Q: The target is bacterial dTDP-4-dehydrorhamnose 3,5-epimerase: MKMSKKYEKLVFGFPAEYNQLVAMGDDPGFILSPQAYFRGASQIPGSKYNVGFQIFVKPFFIDRIPHRHSVDEYLVFMGGTFPNLFDFDAEIEFTIGKIGTDAEVFHITQPTVIRIPAGVYHCPLNFKRVDKPIFFQAGLMQDMFSSTYDTEDGGQKELWYNGPLPCKLNPEKKCDSCRSCIERDWK

The starting minibinder is: MNRQIMEKMNLEQKIELTEKLLKRLKRDKDDVPKEHIEGVAEYLQNLKDMKTMTKEERIEAFFVDGVGHQFWHVVWIMNYYGLTVEELLAE

A: All structures and binding changes here are computed from predicted interfaces, not measured.

Q: Should editing the binder's tryptophan 72 to glutamine make it bind worse?

A: Trp72 rests against the target's Phe145 and Tyr161. Yes, predicted binding is far worse than for the starting design, our reference. The variant has no reliable pose, so the loss of ring packing is only a plausible cause.

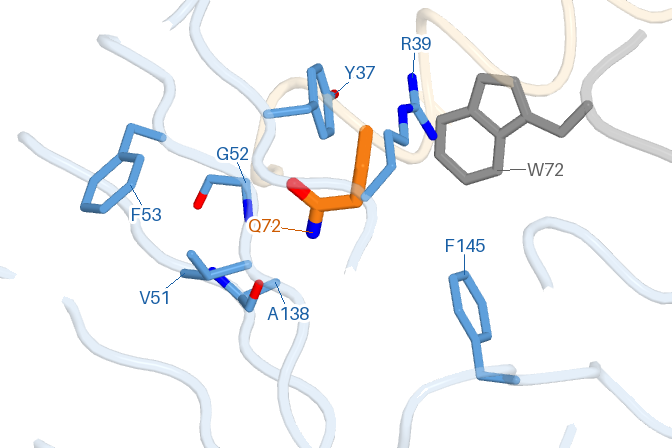
Tryptophan 72 to glutamine, overlaid on the reference pose near target Arg39 and Phe145, with the old side chain gray, the new one orange and target residues blue. Dashes in these pictures mark polar contacts in a single prediction; some don't hold up in repeat predictions, and the text doesn't count them.

Q: Imagine arginine 58 to methionine with isoleucine 59 to tryptophan. How does affinity compare?

A: Arg58 forms a salt bridge with target Asp26, and Ile59 touches target Pro28 and Phe60. Predicted affinity is lower, and the new contacts are uncertain. Methionine cannot pair charges and tryptophan may be too bulky, but their effects cannot be separated.

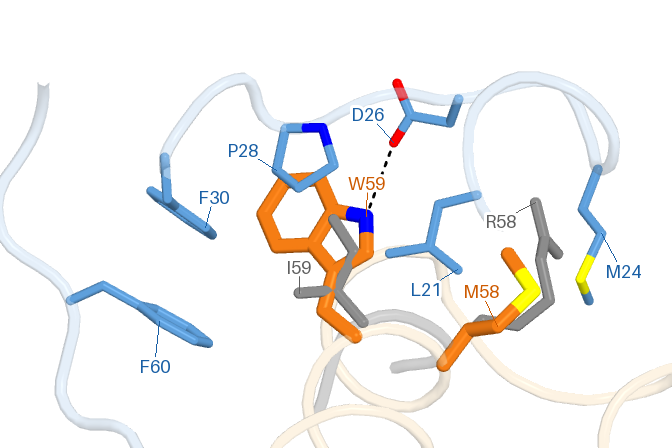
Arginine 58 to methionine and isoleucine 59 to tryptophan, near target Asp26, Pro28 and Phe60.

Q: Does glutamate 42 to aspartate with histidine 73 to serine keep, gain or lose binding?

A: Glu42 pairs with target Lys157. His73 lies along target Leu159, Trp160 and Tyr161, hydrogen bonding to the Trp160 backbone. The variant is expected to lose binding heavily. It cannot be placed reliably, but both shorter side chains may fall short of their partners.

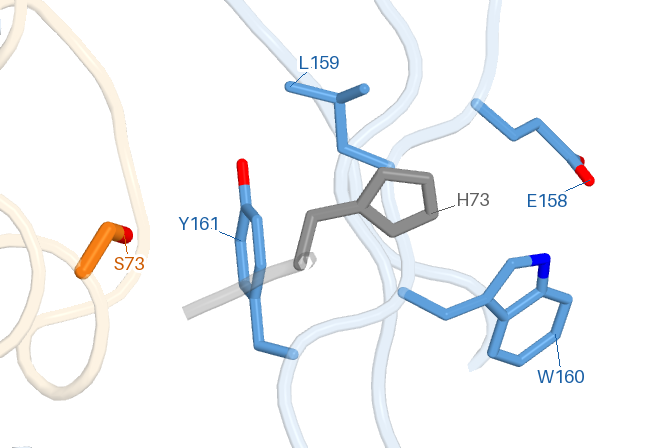
Histidine 73 to serine, overlaid on the reference pose beside target Leu159, Trp160 and Tyr161.

Q: How does binding shift with arginine 3 to valine and arginine 58 to valine?

A: Arg3 pairs with target Glu17, though it sits near the like-charged target Arg39, and Arg58 pairs with target Asp26. Predicted binding shifts downward. No dependable pose emerges, but valine can make neither salt bridge, which may explain the drop.

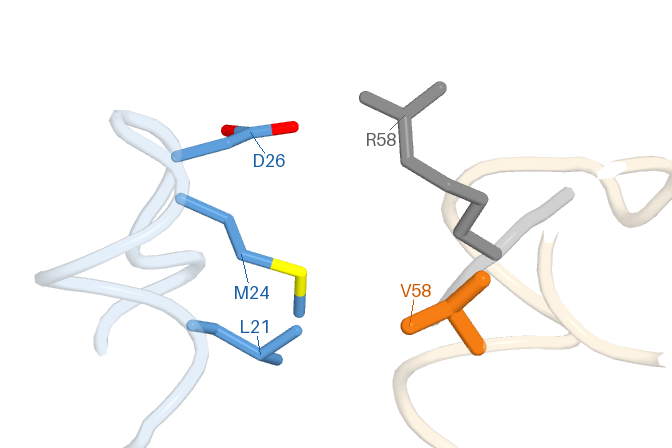
Arginine 58 to valine, near target Leu21, Met24 and Asp26.

Q: How is recognition affected by glutamate 60 to glutamine, phenylalanine 62 to tyrosine, tryptophan 72 to glutamine and tryptophan 76 to tyrosine?

A: On the target, Glu60 pairs with Arg64, Phe62 touches Gln20 and Leu21, Trp72 meets Phe145 and Tyr161, and Trp76 covers Trp160 through Gly163. Predicted recognition improves, so all four edits enter the reference.

Gln60 only grazes target Arg64, Tyr62 adds target Asn19, and Tyr76 lies against target Trp160, Tyr161 and Leu165. Gln72 keeps target Tyr161 and hydrogen bonds to target Arg39. Binder Tyr43 also bonds to target Gln20, and the binder's Phe63 backbone to that of target Asp63. These bonds may drive the gain, though no single edit can be credited. Gln72 fares badly alone, so its surroundings seem to matter.

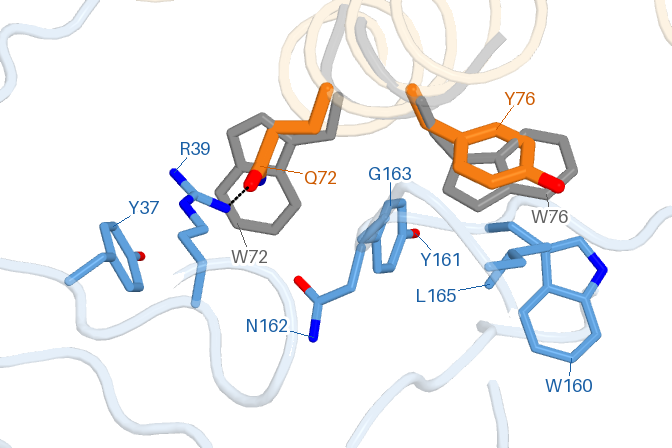
Tryptophan 76 to tyrosine and tryptophan 72 to glutamine, near target Arg39, Trp160 and Tyr161.

Q: Should the histidine 69 to lysine variant bind worse than this reference?

A: His69 hydrogen bonds to target Asp63, Tyr149 and Tyr161. No, predicted binding is about the same, and the reference stays. Lys69 retains only packing against target Tyr161, suggesting those bonds add little.

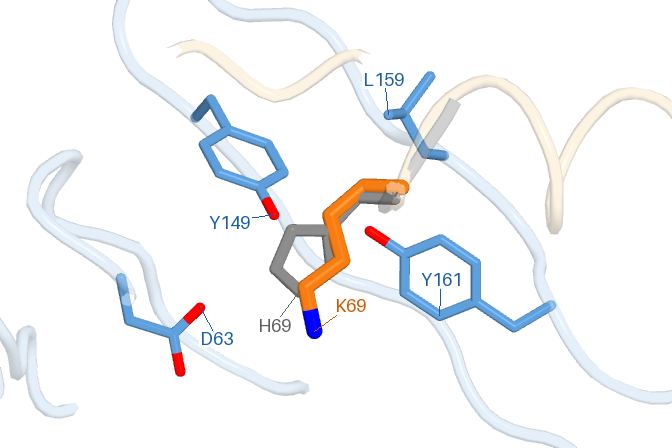
Histidine 69 to lysine, near target Asp63, Tyr149 and Tyr161.

Q: Suppose the only edit is asparagine 79 to glutamate. How does affinity compare?

A: Asn79 has no lasting contact with the target. Modelled affinity is lower. Glu79 has none either, and although binder Arg3 loses a hydrogen bond to the target's Tyr18 backbone, the contacts offer no clear explanation.

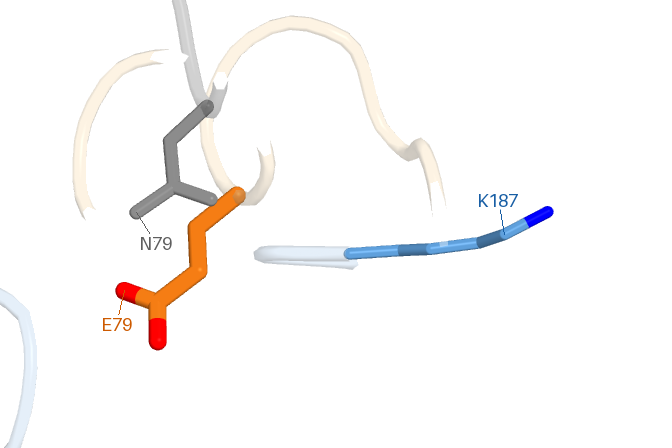
Asparagine 79 to glutamate, with target Lys187.

Q: Is binding kept, gained or lost with aspartate 28 to glutamate, aspartate 31 to valine, glutamate 42 to glutamine and arginine 58 to tyrosine?

A: Asp28 has no regular partner, and Asp31 brushes target Lys187. Glu42 and Arg58 pair with target Lys157 and Asp26. A large loss is predicted, with no trustworthy pose. Removing both salt bridges is a reasonable suspect.

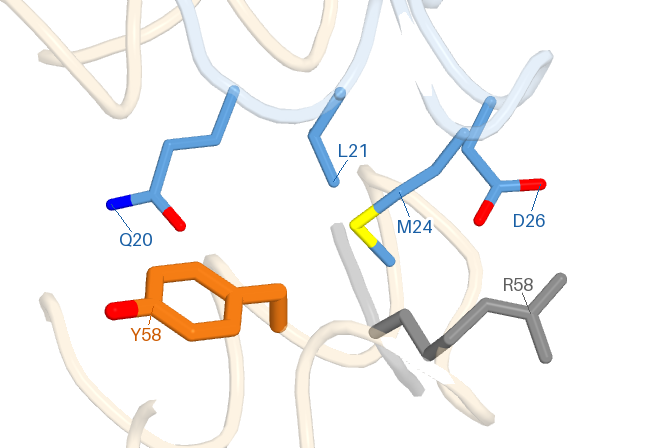
Arginine 58 to tyrosine, overlaid on the reference pose near target Met24 and Asp26.

Q: Does binding shift with glutamate 7 to lysine and tyrosine 76 to leucine?

A: Glu7 touches target Glu17 and Tyr18, bonding to the latter's backbone, while Tyr76 meets target Trp160, Tyr161 and Leu165. Computed binding shifts sharply downward, leaving the pose unresolved. Lysine may not preserve that bond, or leucine may replace the flat ring poorly.

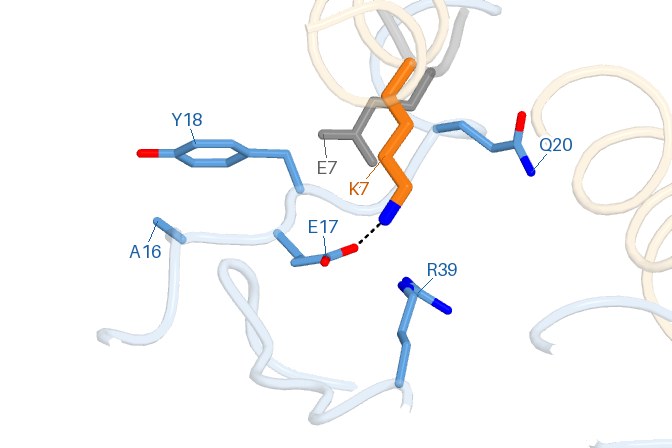
Glutamate 7 to lysine, near target Glu17, Tyr18 and Arg39.

Q: What do isoleucine 59 to glycine and tyrosine 81 to glutamate do to recognition?

A: Ile59 sits against target Leu21, Pro28 and Phe60, while Tyr81 makes no consistent contact. Predicted recognition is essentially the same, and neither edit is kept. Gly59 just skims target Leu21, and Glu81 finds no partner. Binder Lys14 now meets target Met24, perhaps compensating, though binder Glu7 loses packing.

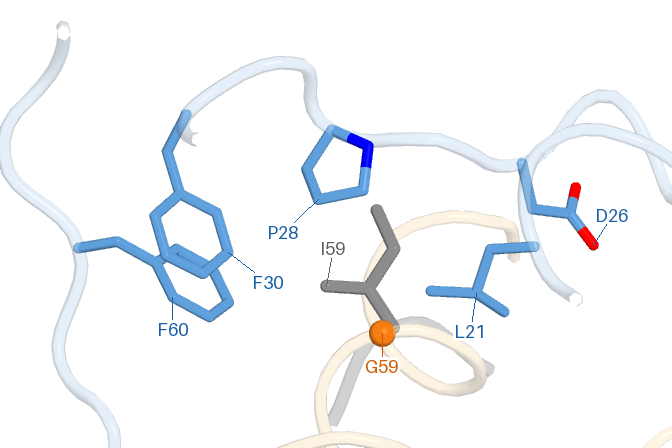
Isoleucine 59 to glycine, near target Leu21, Pro28 and Phe60.

Q: Should glutamine 70 to serine make binding worse?

A: Gln70 lightly contacts target Lys157 and Leu159. Yes, predicted binding is far worse, and the variant has no convincing placement. Such faint contacts do not explain so large a loss.

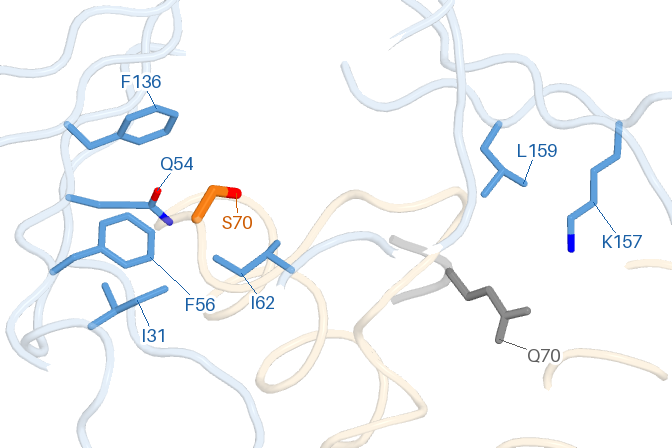
Glutamine 70 to serine, overlaid on the reference pose near target Ile62, Lys157 and Leu159.

Q: Imagine glutamate 7 to glutamine, aspartate 31 to lysine, histidine 69 to glutamine and tyrosine 76 to histidine. How does affinity compare?

A: On the target, Glu7 meets Glu17 and Tyr18; Asp31 grazes Lys187; His69 bonds to Asp63, Tyr149 and Tyr161; and Tyr76 touches Trp160, Tyr161 and Leu165. Expected affinity is comparable, so the reference stands.

Gln7 adds a bond to the target's Ala16 backbone, Lys31 has no stable partner, and Gln69 keeps only target Tyr161. His76 gives up target Trp160 and Leu165 but bonds to the target's Gly163 backbone. Gains and losses may cancel.

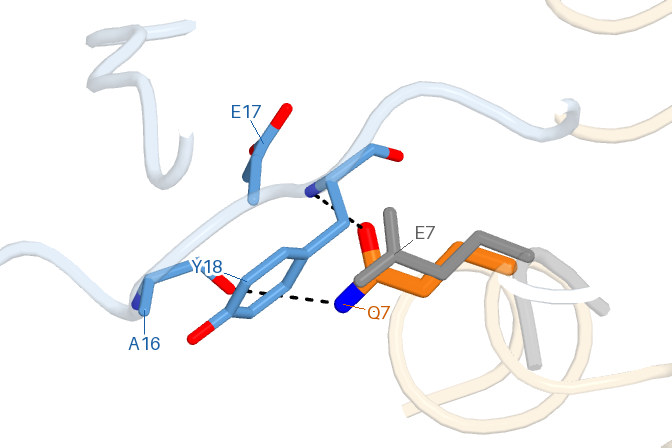
Glutamate 7 to glutamine, near target Ala16, Glu17 and Tyr18.

Q: Does tyrosine 62 to glutamate with phenylalanine 71 to histidine keep, gain or lose binding?

A: Both rings lean on target Gln20, and Tyr62 also touches target Asn19 and Leu21. The variant is predicted to gain binding and becomes the reference. Glu62 hydrogen bonds to the backbone and side chain of target Gln20, while binder His71 and Lys14 also bond to that residue. Its amide probably prefers polar partners to packing alone, though neither edit is isolated.

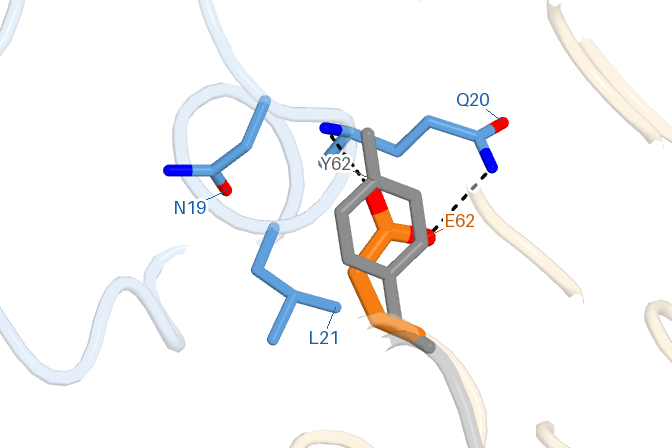
Tyrosine 62 to glutamate, near target Asn19, Gln20 and Leu21.

Q: How does binding shift with glutamate 7 to glutamine, phenylalanine 63 to tyrosine, valine 64 to glycine and tyrosine 80 to lysine?

A: Glu7 lies beside target Glu17 and Tyr18. Phe63 nestles among target Asn19, Leu21, Pro28, Phe30, Phe60 and Ile62. Val64 touches target Phe60 and Arg64, and Tyr80 meets target Pro164 and Lys174. Predicted binding shifts downward.

Gln7 keeps its neighbours, and Tyr63 adds a bond to target Asn19. However, Gly64 scarcely reaches the target, Lys80 puts positive charge near target Lys174, and binder Lys14 and Glu62 lose bonds to target Gln20. Those costs may outweigh any gains.

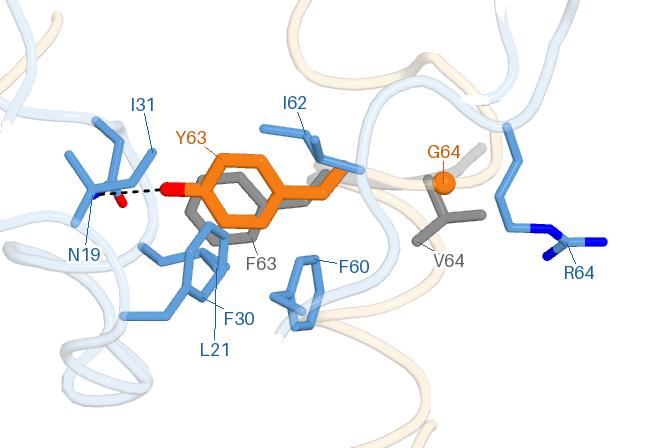
Phenylalanine 63 to tyrosine and valine 64 to glycine, near target Asn19, Phe60 and Arg64.

Q: How does glutamate 7 to glutamine alone affect recognition?

A: Glu7 bonds to the target's Tyr18 backbone and sits near target Glu17, which is also negative. Predicted recognition improves, and the edit joins the reference. Gln7 bonds to the backbones of target Ala16 and Tyr18. The neutral amide probably relieves repulsion while adding a hydrogen bond donor at the same reach.

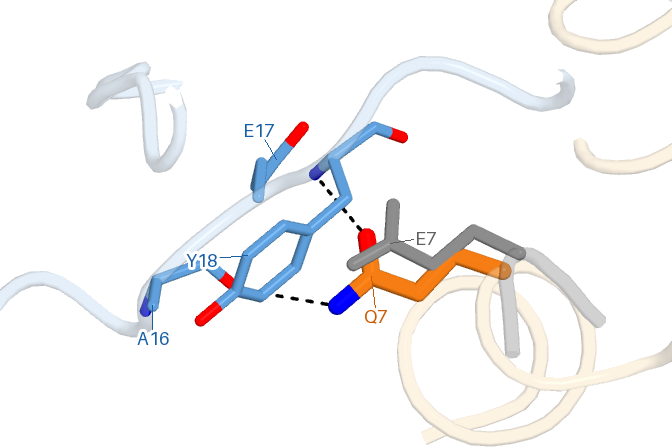
Glutamate 7 to glutamine, beside target Ala16, Glu17 and Tyr18.

Q: Should tyrosine 43 to serine with arginine 58 to glutamine make binding worse?

A: Tyr43 hydrogen bonds to target Gln20, and Arg58 pairs with target Asp26. Yes, predicted binding is far worse. The pose is uncertain, but serine probably cannot reach, and glutamine lacks the charge for a salt bridge.

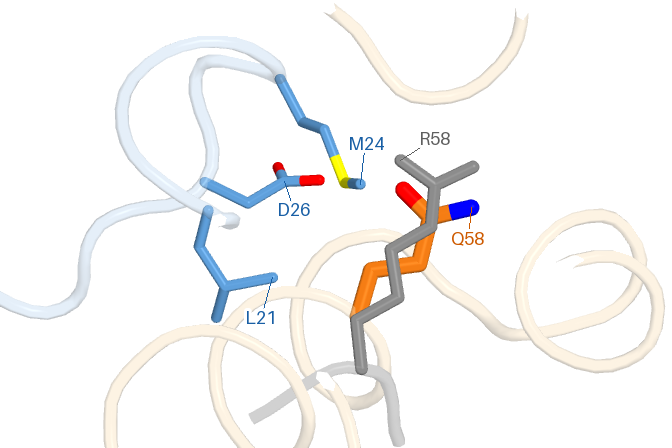
Arginine 58 to glutamine, overlaid on the reference pose near target Met24 and Asp26.

Q: Which design comes out best overall?

A: It carries Gln7, Gln60, Glu62, His71, Gln72 and Tyr76, with a confidently modelled interface and far better predicted binding than the start. Its sequence is: MNRQIMQKMNLEQKIELTEKLLKRLKRDKDDVPKEHIEGVAEYLQNLKDMKTMTKEERIQAEFVDGVGHQHQHVVYIMNYYGLTVEELLAE

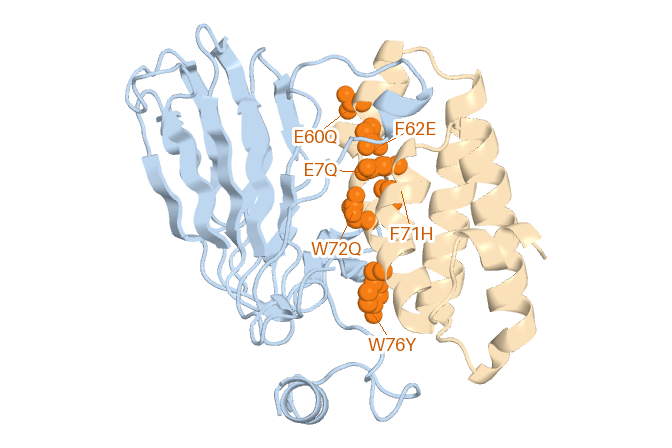
The final complex, with the target pale blue, the binder pale orange and side chains that differ from the start as orange spheres.

Q: What does this target want from a binder?

A: The predictions favor hydrogen bonding partners around target Gln20, supplied by binder Lys14, Tyr43, Glu62 and His71, and a neutral amide at binder position 7 beside target Glu17. Binder Phe63 provides a ring for the hydrophobic patch around target Leu21, Pro28 and Phe60. Binder His73 and Tyr76 set rings against target Trp160, while binder Arg58 and Glu42 complement target Asp26 and Lys157. Binder positions 59 and 69 appear more forgiving.

The predictions disfavor serine at binder position 70, glutamate at 79, and glutamine at 72 without its accompanying edits. They also argue against removing those salt bridges, shrinking binder residues 43, 64 or 73, or placing leucine at 76 or lysine at 7 or 80, although these warnings rest on combined edits.